Client: The target is a nucleotidyltransferase domain-containing protein from a Chloroflexota bacterium, possibly just one domain of it.

Target sequence: MPARDRPPKTAADLTPEEMEAYRRAAQARRTARERAIAARRQRAWNVAHASARLLKTRFGARRVWAFGSLLRRGFDLDSDVDLMVEGLSPAQLNQALEAIQELDPEIGVDLLRWEEKTLPASLRRRVEREGVEL

Starting nanobody: QVQLVESGGALVQPGGSLRLSCAASGFTYDPYLMRWYRQAPGKEREWVAGMNLIVNVTSYEDSVKGRFTISRDDARNTVYLQMNSLKPEDTAVYYCNVEDDRNYWGQGTQVTVSS

This is the structural model for those sequences.
């Protein structure tokens, strides 16, 4: 282990050149993270559209919406795709989820059924008004 | 300080048109969801239309579909509600709403549709 007793450097200890190098490195990390998030968001949208097509063509779903963090500024590198589906029976749910997970193993998908009795009415209204129908 | 300013409310005849504006300022970054609500006297405030500014997707209450159109001007950080074929039942105070880290509301602009 290298020396662990060295005092931490602060901004006041840095030369102008060191401060500029620190600022450049921090900006590069922020830019790289923003690009990674944008790339994951694009993959997540691809999964959402492919899931909707699969749900409609293989499972007979009538309507599918994307909602949640995919539609928000807070989407991040570990965010999942949230889908609401109308016209999927409870018996079909596991088979549908298995098929969807094969589309992109790194993108998790949460699938809620529109007809589910325990679904809050406020969530249905939010999805109808603010979700993206696929 | 976040501020929403609605404008464009007026008195119009049935069948007429109006364009409402909602100018947003004071946000650190662009808000992600802008909505229009309306409240008629003695009624609950009701949702009219919304636009997700991240993905540019719009949605409308059934009673206004085909008559109202939401749009944006990125350069001015402004969202519009174009209201065509206005009916007396559209009479209300119209409110702009922005959701970001919390909900922000404008002061409202009065639309009156009457002969």
């Amino acid at each position: 282990m290298p020396a662990r007793d060295r005092p931490p450097k602060t901004a006041a200890d840095l030369t102008p050149e060191e401060m500029e190098a620190y600022r450049r490195a921090a900006q590069a990390r922020r830019t790289a993270r923003e690009r990674a998030i944008a790339a994951r968001r694009q993959r997540a949208w691809n999964v959402a559209h492919a899931s909707a097509r699969l749900l409609k063509t293989r499972f007979g779903a009538r309507r599918v919406w994307a909602f949640g963090s995919l539609l928000r500024r807070g989407f991040d590198l570990d965010s999942d795709v949230d889908l609401m589906v109308e016209g999927l029976s409870p018996a079909q749910l596991n088979q549908a989820l298995e098929a969807i997970q094969e589309l992109d193993p790194e993108i998790g998908v949460d699938l809620l059924r529109w007809e589910e009795k325990t679904l809050p009415a406020s969530l249905r209204r939010r999805v109808e008004r603010e979700g993206v129908e696929l | 300080q976040v501020q929403l300013v609605e404008s464009g409310g007026a008195l119009v005849q049935p069948g007429g048109s109006l364009r409402l504006s909602c100018a947003a300022s004071g946000f650190t970054y662009d808000p992600y969801l802008m909505r229009w609500y309306r409240q008629a006297p003695g009624k609950e405030r009701e949702w009219v239309a919304g636009m997700n500014l991240i993905v540019n997707v719009t949605s409308y209450e059934d009673s206004v579909k085909g008559r109202f159109t939401i749009s944006r001007d990125d350069a001015r950080n402004t969202v519009y509600l174009q209201m065509n074929s206005l009916k007396p039942e559209d009479t209300a105070v119209y409110y702009c709403n922005v959701e970001d880290d919390r909900n922000y509301w404008g002061q409202g602009t009065q639309v009156t549709v009457s002969s």

How does the binder sit?

Consultant: All structures and binding effects here come from prediction rather than measurement. Numbering is sequential along each chain, not by an antibody scheme.

The binder's CDR1 meets a target loop: Tyr29 rests on Arg73, Asp30 makes a backbone hydrogen bond to it, and Tyr32 lies against Leu71 and Arg72. The binder's Leu33 and Arg35 meet Glu130 on a target helix.

From CDR2, Asn52 and Ser59 hydrogen-bond to the target backbone at Leu71 and Arg129 respectively, while Val55 touches the target's Trp45 and Val57 its Val132. Framework Trp47 leans on target Arg129, and CDR3's Glu99 pairs with target Arg72. This design is our first template, meaning the best so far, against which each mutant is compared.

Client: The binder's Arg35 forms a salt bridge with target Glu130. Is arginine 35 to lysine likely to strengthen binding?

Consultant: No, it probably weakens it, and the mutant has no reliable predicted placement. Lysine keeps the charge, so the bridge may depend on arginine's longer reach and its broad, flat hydrogen-bonding group.

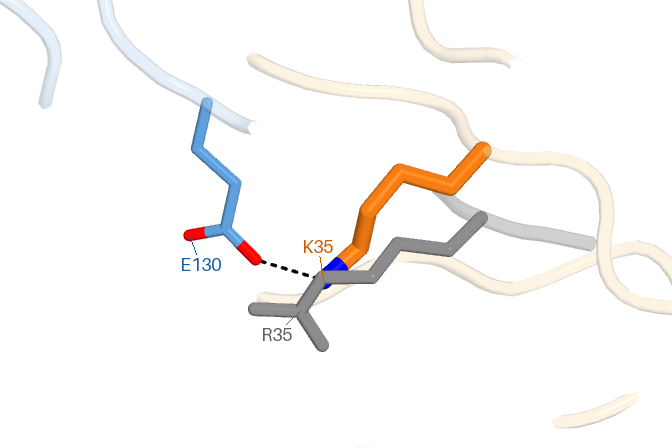
Arginine 35 to lysine beside Glu130, with the old side chain gray, the new one orange and target residues blue. Throughout, dashed lines are the polar contacts of just the one model drawn; the description keeps to bonds found in a majority of the models.

Client: The binder's Val55 sits against target Trp45. Is binding preserved with valine 55 to methionine?

Consultant: No, it's predicted to be reduced, with the docking left uncertain. Both residues are hydrophobic, but a long, flexible chain may fit this spot less well than compact, branched valine.

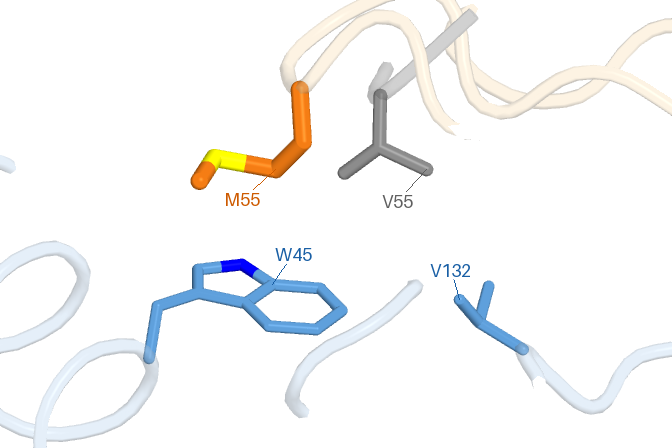
Valine 55 to methionine, with target Trp45 and Val132.

Client: The binder's Tyr32 contacts target Leu71 and Arg72, hydrogen-bonding to the latter. Would you expect tyrosine 32 to tryptophan to destabilise the complex?

Consultant: Yes, the complex is likely destabilised, and no dependable arrangement emerges. Tryptophan is still aromatic, but it is bulkier and lacks the hydroxyl, so it may match neither tyrosine's fit nor its hydrogen bonding.

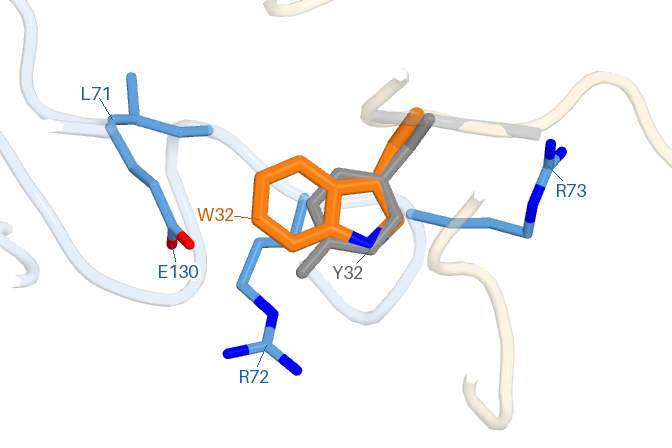
Tyrosine 32 to tryptophan, with target Leu71, Arg72, Arg73 and Glu130.

Client: The binder's Ile54 only grazes target Arg41, Leu71 and Arg73. Is isoleucine 54 to serine likely to help?

Consultant: No, it probably weakens binding, and the mutant cannot be placed with confidence. Such light contacts don't readily explain that. Perhaps isoleucine shields the interface edge or helps shape CDR2.

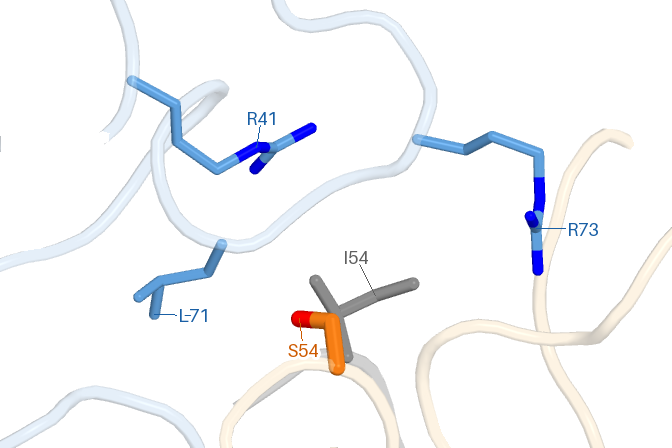
Isoleucine 54 to serine, laid onto the template's pose near target Arg41, Leu71 and Arg73.

Client: Back to the binder's Val55, on target Trp45. Is binding preserved with valine 55 to threonine?

Consultant: No, the prediction is reduced binding, without a trustworthy pose. Threonine has nearly valine's shape but swaps a methyl for a hydroxyl. Taken with methionine, this suggests the spot needs a side chain that is both compact and nonpolar.

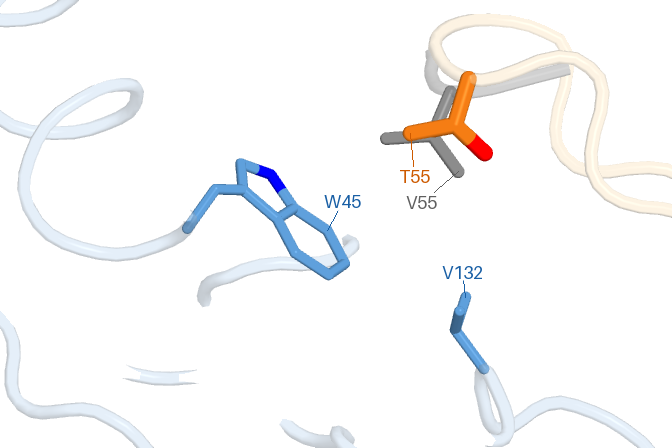
Valine 55 to threonine, laid onto the template's pose near target Trp45 and Val132.

Client: The binder's Tyr29 rests on target Arg73, and its Val57 on target Val132. Would tyrosine 29 to phenylalanine, together with valine 57 to alanine, destabilise the complex?

Consultant: No, stability likely stays about the same. Both new residues only brush those partners, so neither original contact seems essential. The template is unchanged.

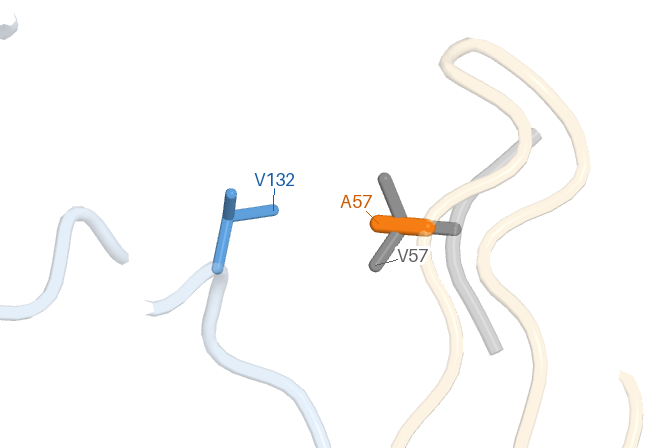
Valine 57 to alanine, beside target Val132.

Client: The binder's Arg35 pairs with target Glu130, and its Ser59 touches target Arg129 and hydrogen-bonds to that residue's backbone. Is arginine 35 to lysine plus serine 59 to glutamine likely to strengthen binding?

Consultant: No, it probably weakens it, leaving the binding geometry unresolved. Lysine alone is already unfavorable, so we can only say that glutamine doesn't rescue it.

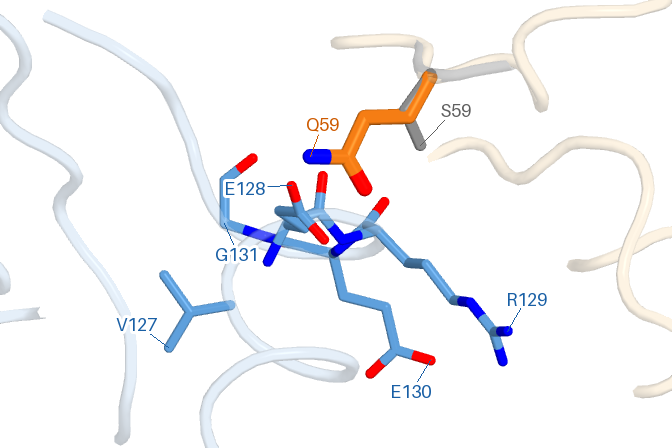
Serine 59 to glutamine, laid onto the template's pose beside target Val127 through Gly131.

Client: The binder's Leu33 lies against target Glu130. Is binding preserved with leucine 33 to isoleucine?

Consultant: Preserved and improved, according to the prediction, so this mutant becomes the template. Ile33 keeps the contact, and neighbouring Tyr32 gains a hydrogen bond to target Arg126. Branching closer to the backbone may nudge CDR1 into a slightly different position.

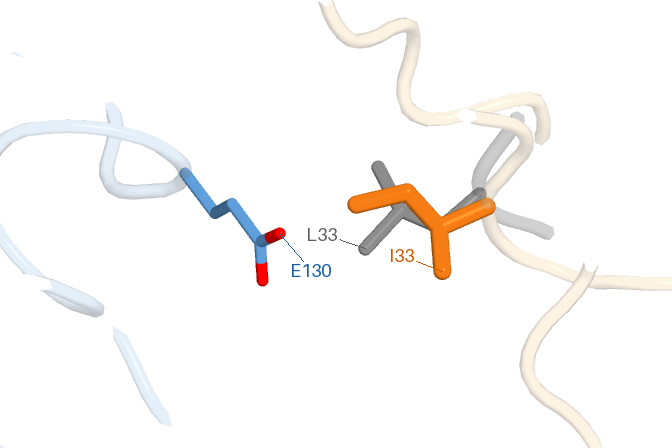
Leucine 33 to isoleucine, against target Glu130.

Client: In this template, the binder's Glu99 forms a salt bridge with target Arg126 but also lies near the like-charged target Glu130. Would you expect glutamate 99 to glutamine to destabilise the complex?

Consultant: Yes, it is likely destabilised severely, with no convincing docking. Removing the charge should ease the repulsion, but it also sacrifices the salt bridge, which appears to matter much more on this arginine-rich surface.

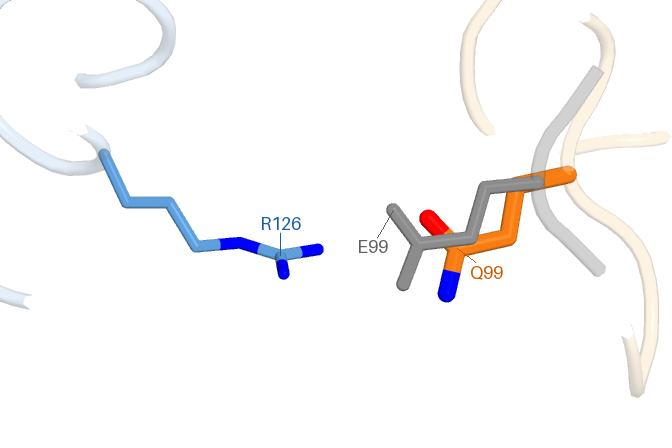
Glutamate 99 to glutamine, laid onto the template's pose near target Arg126.

Client: The binder's Ile33 touches target Glu130, and Ser59 still bonds to the backbone of target Arg129. Is isoleucine 33 to leucine with serine 59 to glycine likely to strengthen binding?

Consultant: No, it probably weakens it greatly, and the pose becomes uncertain. Leucine simply restores the starting residue, so suspicion falls on glycine, which has no hydroxyl and loosens the backbone. It isn't tested alone, though.

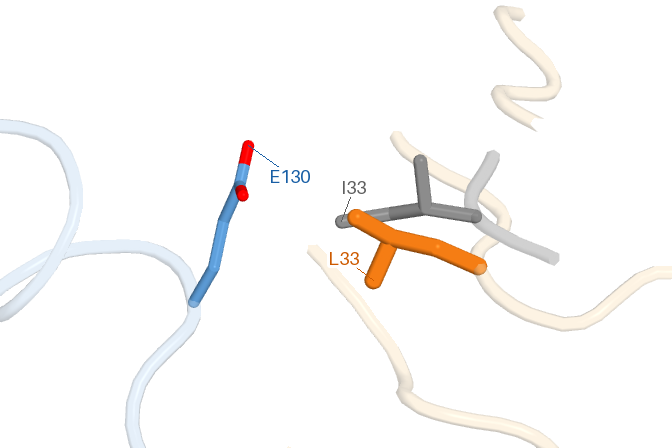
Isoleucine 33 to leucine, beside target Glu130.

Client: The binder's Tyr29 and Val57 still rest on target Arg73 and Val132, respectively. Is binding preserved with tyrosine 29 to phenylalanine and valine 57 to threonine?

Consultant: Yes, and it's predicted to improve, so both mutations enter the template. Neither new residue holds a consistent target contact. Instead, the binder's Asp30 and Ile54 settle against target Arg73, with Asp30 forming a salt bridge. The benefit may therefore be indirect, and neither mutation can be credited alone.

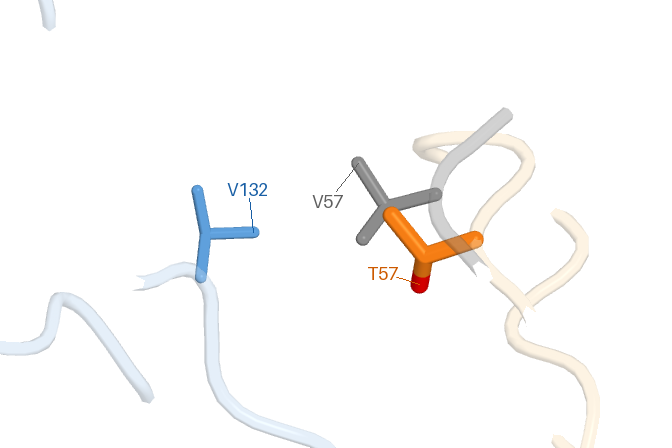
Valine 57 to threonine, near target Val132.

Client: The binder's Arg35 now pairs with target Glu130 while sitting near the positive target Arg126. Would arginine 35 to aspartate destabilise the complex?

Consultant: Yes, a large loss of stability is expected, and no reliable pose remains. Aspartate might seem suited to Arg126, but it is short and would put a negative charge near Glu130. As with lysine, the result points to arginine's particular fit with that glutamate.

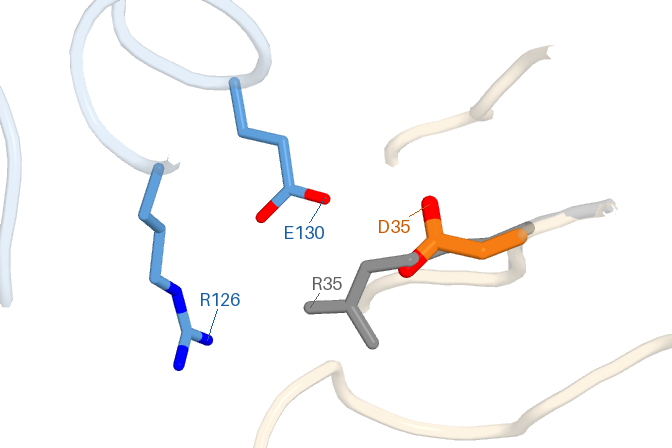
Arginine 35 to aspartate, laid onto the template's pose near target Arg126 and Glu130.

Client: The binder's Tyr32 lies on target Arg72 and hydrogen-bonds to it and Arg126, while its Val55 touches target Trp45 and Val132. Is tyrosine 32 to valine with valine 55 to tyrosine likely to strengthen binding?

Consultant: No, it probably weakens it sharply, with no clear placement. Position 32 loses its ring and hydroxyl, while position 55 gains bulk where even methionine is unfavorable. Either or both could be responsible.

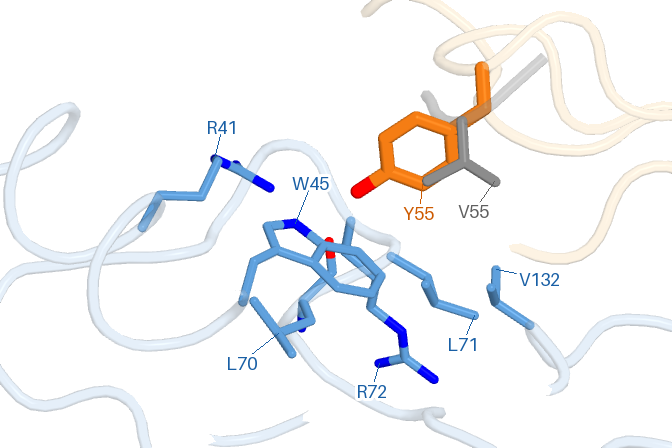
Valine 55 to tyrosine, laid onto the template's pose among target Arg41, Trp45, Leu70, Leu71, Arg72 and Val132.

Client: The binder's Ile33 still sits against target Glu130. Is binding preserved with isoleucine 33 to asparagine?

Consultant: No, predicted binding is greatly reduced and the docking is in doubt. A polar amide might look compatible with glutamate, but this position seems to need hydrophobic bulk, perhaps to support the surrounding binder residues.

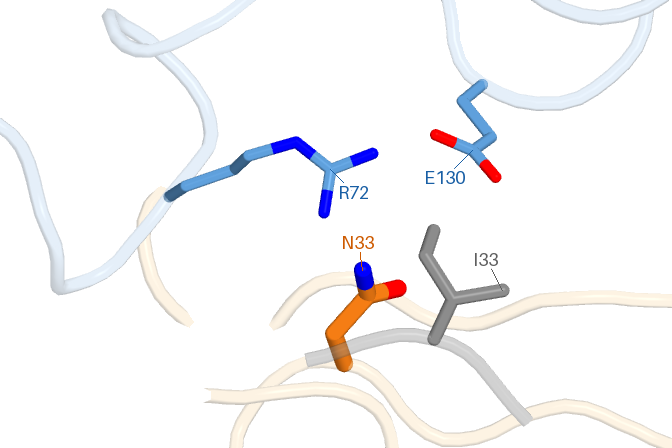
Isoleucine 33 to asparagine, with target Arg72 and Glu130.

Client: From that same contact with target Glu130, would you expect isoleucine 33 to leucine, on its own, to destabilise the complex?

Consultant: No, the complex is likely stabilised substantially, and this becomes the template. Leu33 only skims target Arg72 and Glu130. However, the binder's Phe29 and Tyr32 now lie against target Arg73, and Tyr32 hydrogen-bonds to its backbone. The binder's Asp30 gives up its packing and salt bridge with Arg73, and Tyr32 its bond to target Arg126.

This reverses a mutation that looks favorable in the starting design. With Phe29 and Thr57 present, leucine may let CDR1 seat better, so the preference appears to depend on context.

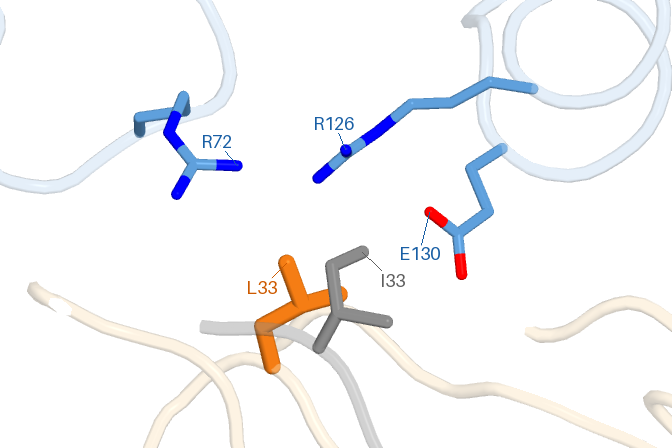
Isoleucine 33 to leucine, with target Arg72, Arg126 and Glu130.

Client: The binder's Thr57 hardly reaches target Val132, and its Asp101 has no lasting target contact. Is threonine 57 to isoleucine plus aspartate 101 to glutamate likely to strengthen binding?

Consultant: No, it's probably neutral, and the template stays. Ile57 now contacts target Glu130 and Val132, while Glu101 still finds no regular partner. Extra contact evidently need not improve the prediction.

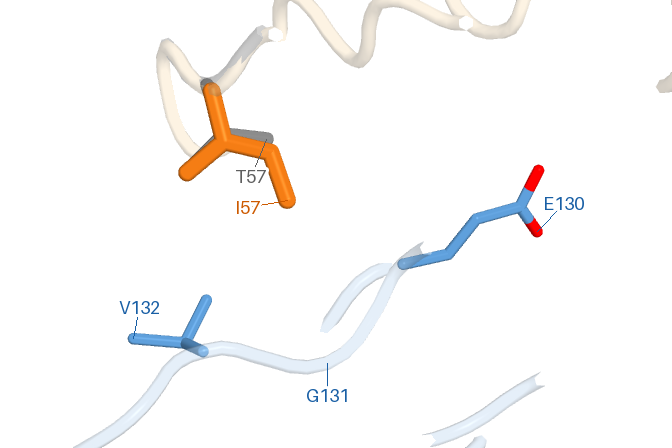
Threonine 57 to isoleucine, with target Glu130, Gly131 and Val132.

Client: Which design comes out best overall?

Consultant: The one differing from the start only by tyrosine 29 to phenylalanine and valine 57 to threonine, with Leu33 restored. It is predicted to bind far better than the starting design, with a confidently modelled interface.

Final sequence: QVQLVESGGALVQPGGSLRLSCAASGFTFDPYLMRWYRQAPGKEREWVAGMNLIVNTTSYEDSVKGRFTISRDDARNTVYLQMNSLKPEDTAVYYCNVEDDRNYWGQGTQVTVSS

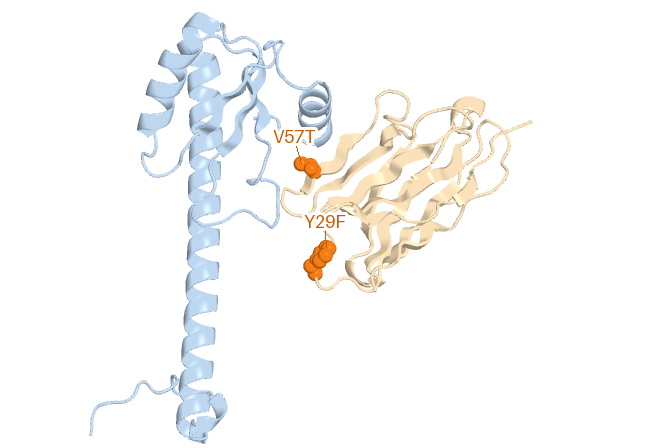
The whole final complex, with the target pale blue, the binder pale orange and side chains that differ from the start as orange spheres.

Client: So what does this target want from a binder?

Consultant: The predictions favor aromatic and acidic side chains around its arginines. The binder's Phe29 and Tyr32 cover target Arg73, with Tyr32 also on Arg72, and binder Trp47 rests on target Arg129. The binder's Glu99 forms salt bridges with target Arg72 and Arg126, and its Asp100 with Arg73. Target Glu130 calls for arginine at binder position 35.

They also favor compact, nonpolar valine at binder position 55, against target Trp45, Leu71 and Val132, and isoleucine at 54, against Arg72 and Arg73. Position 33 suits a branched hydrophobic residue, leucine in this context. The binder's Asn52 and Ser59 supply hydrogen bonds to the target backbone, while position 57 appears more tolerant.

They argue against lysine or aspartate at binder position 35, neutralising Glu99, tryptophan at 32, polar residues at 33, 54 or 55, and extra length at 55. Glycine at 59 is suspect too, though only on the evidence of a double mutant.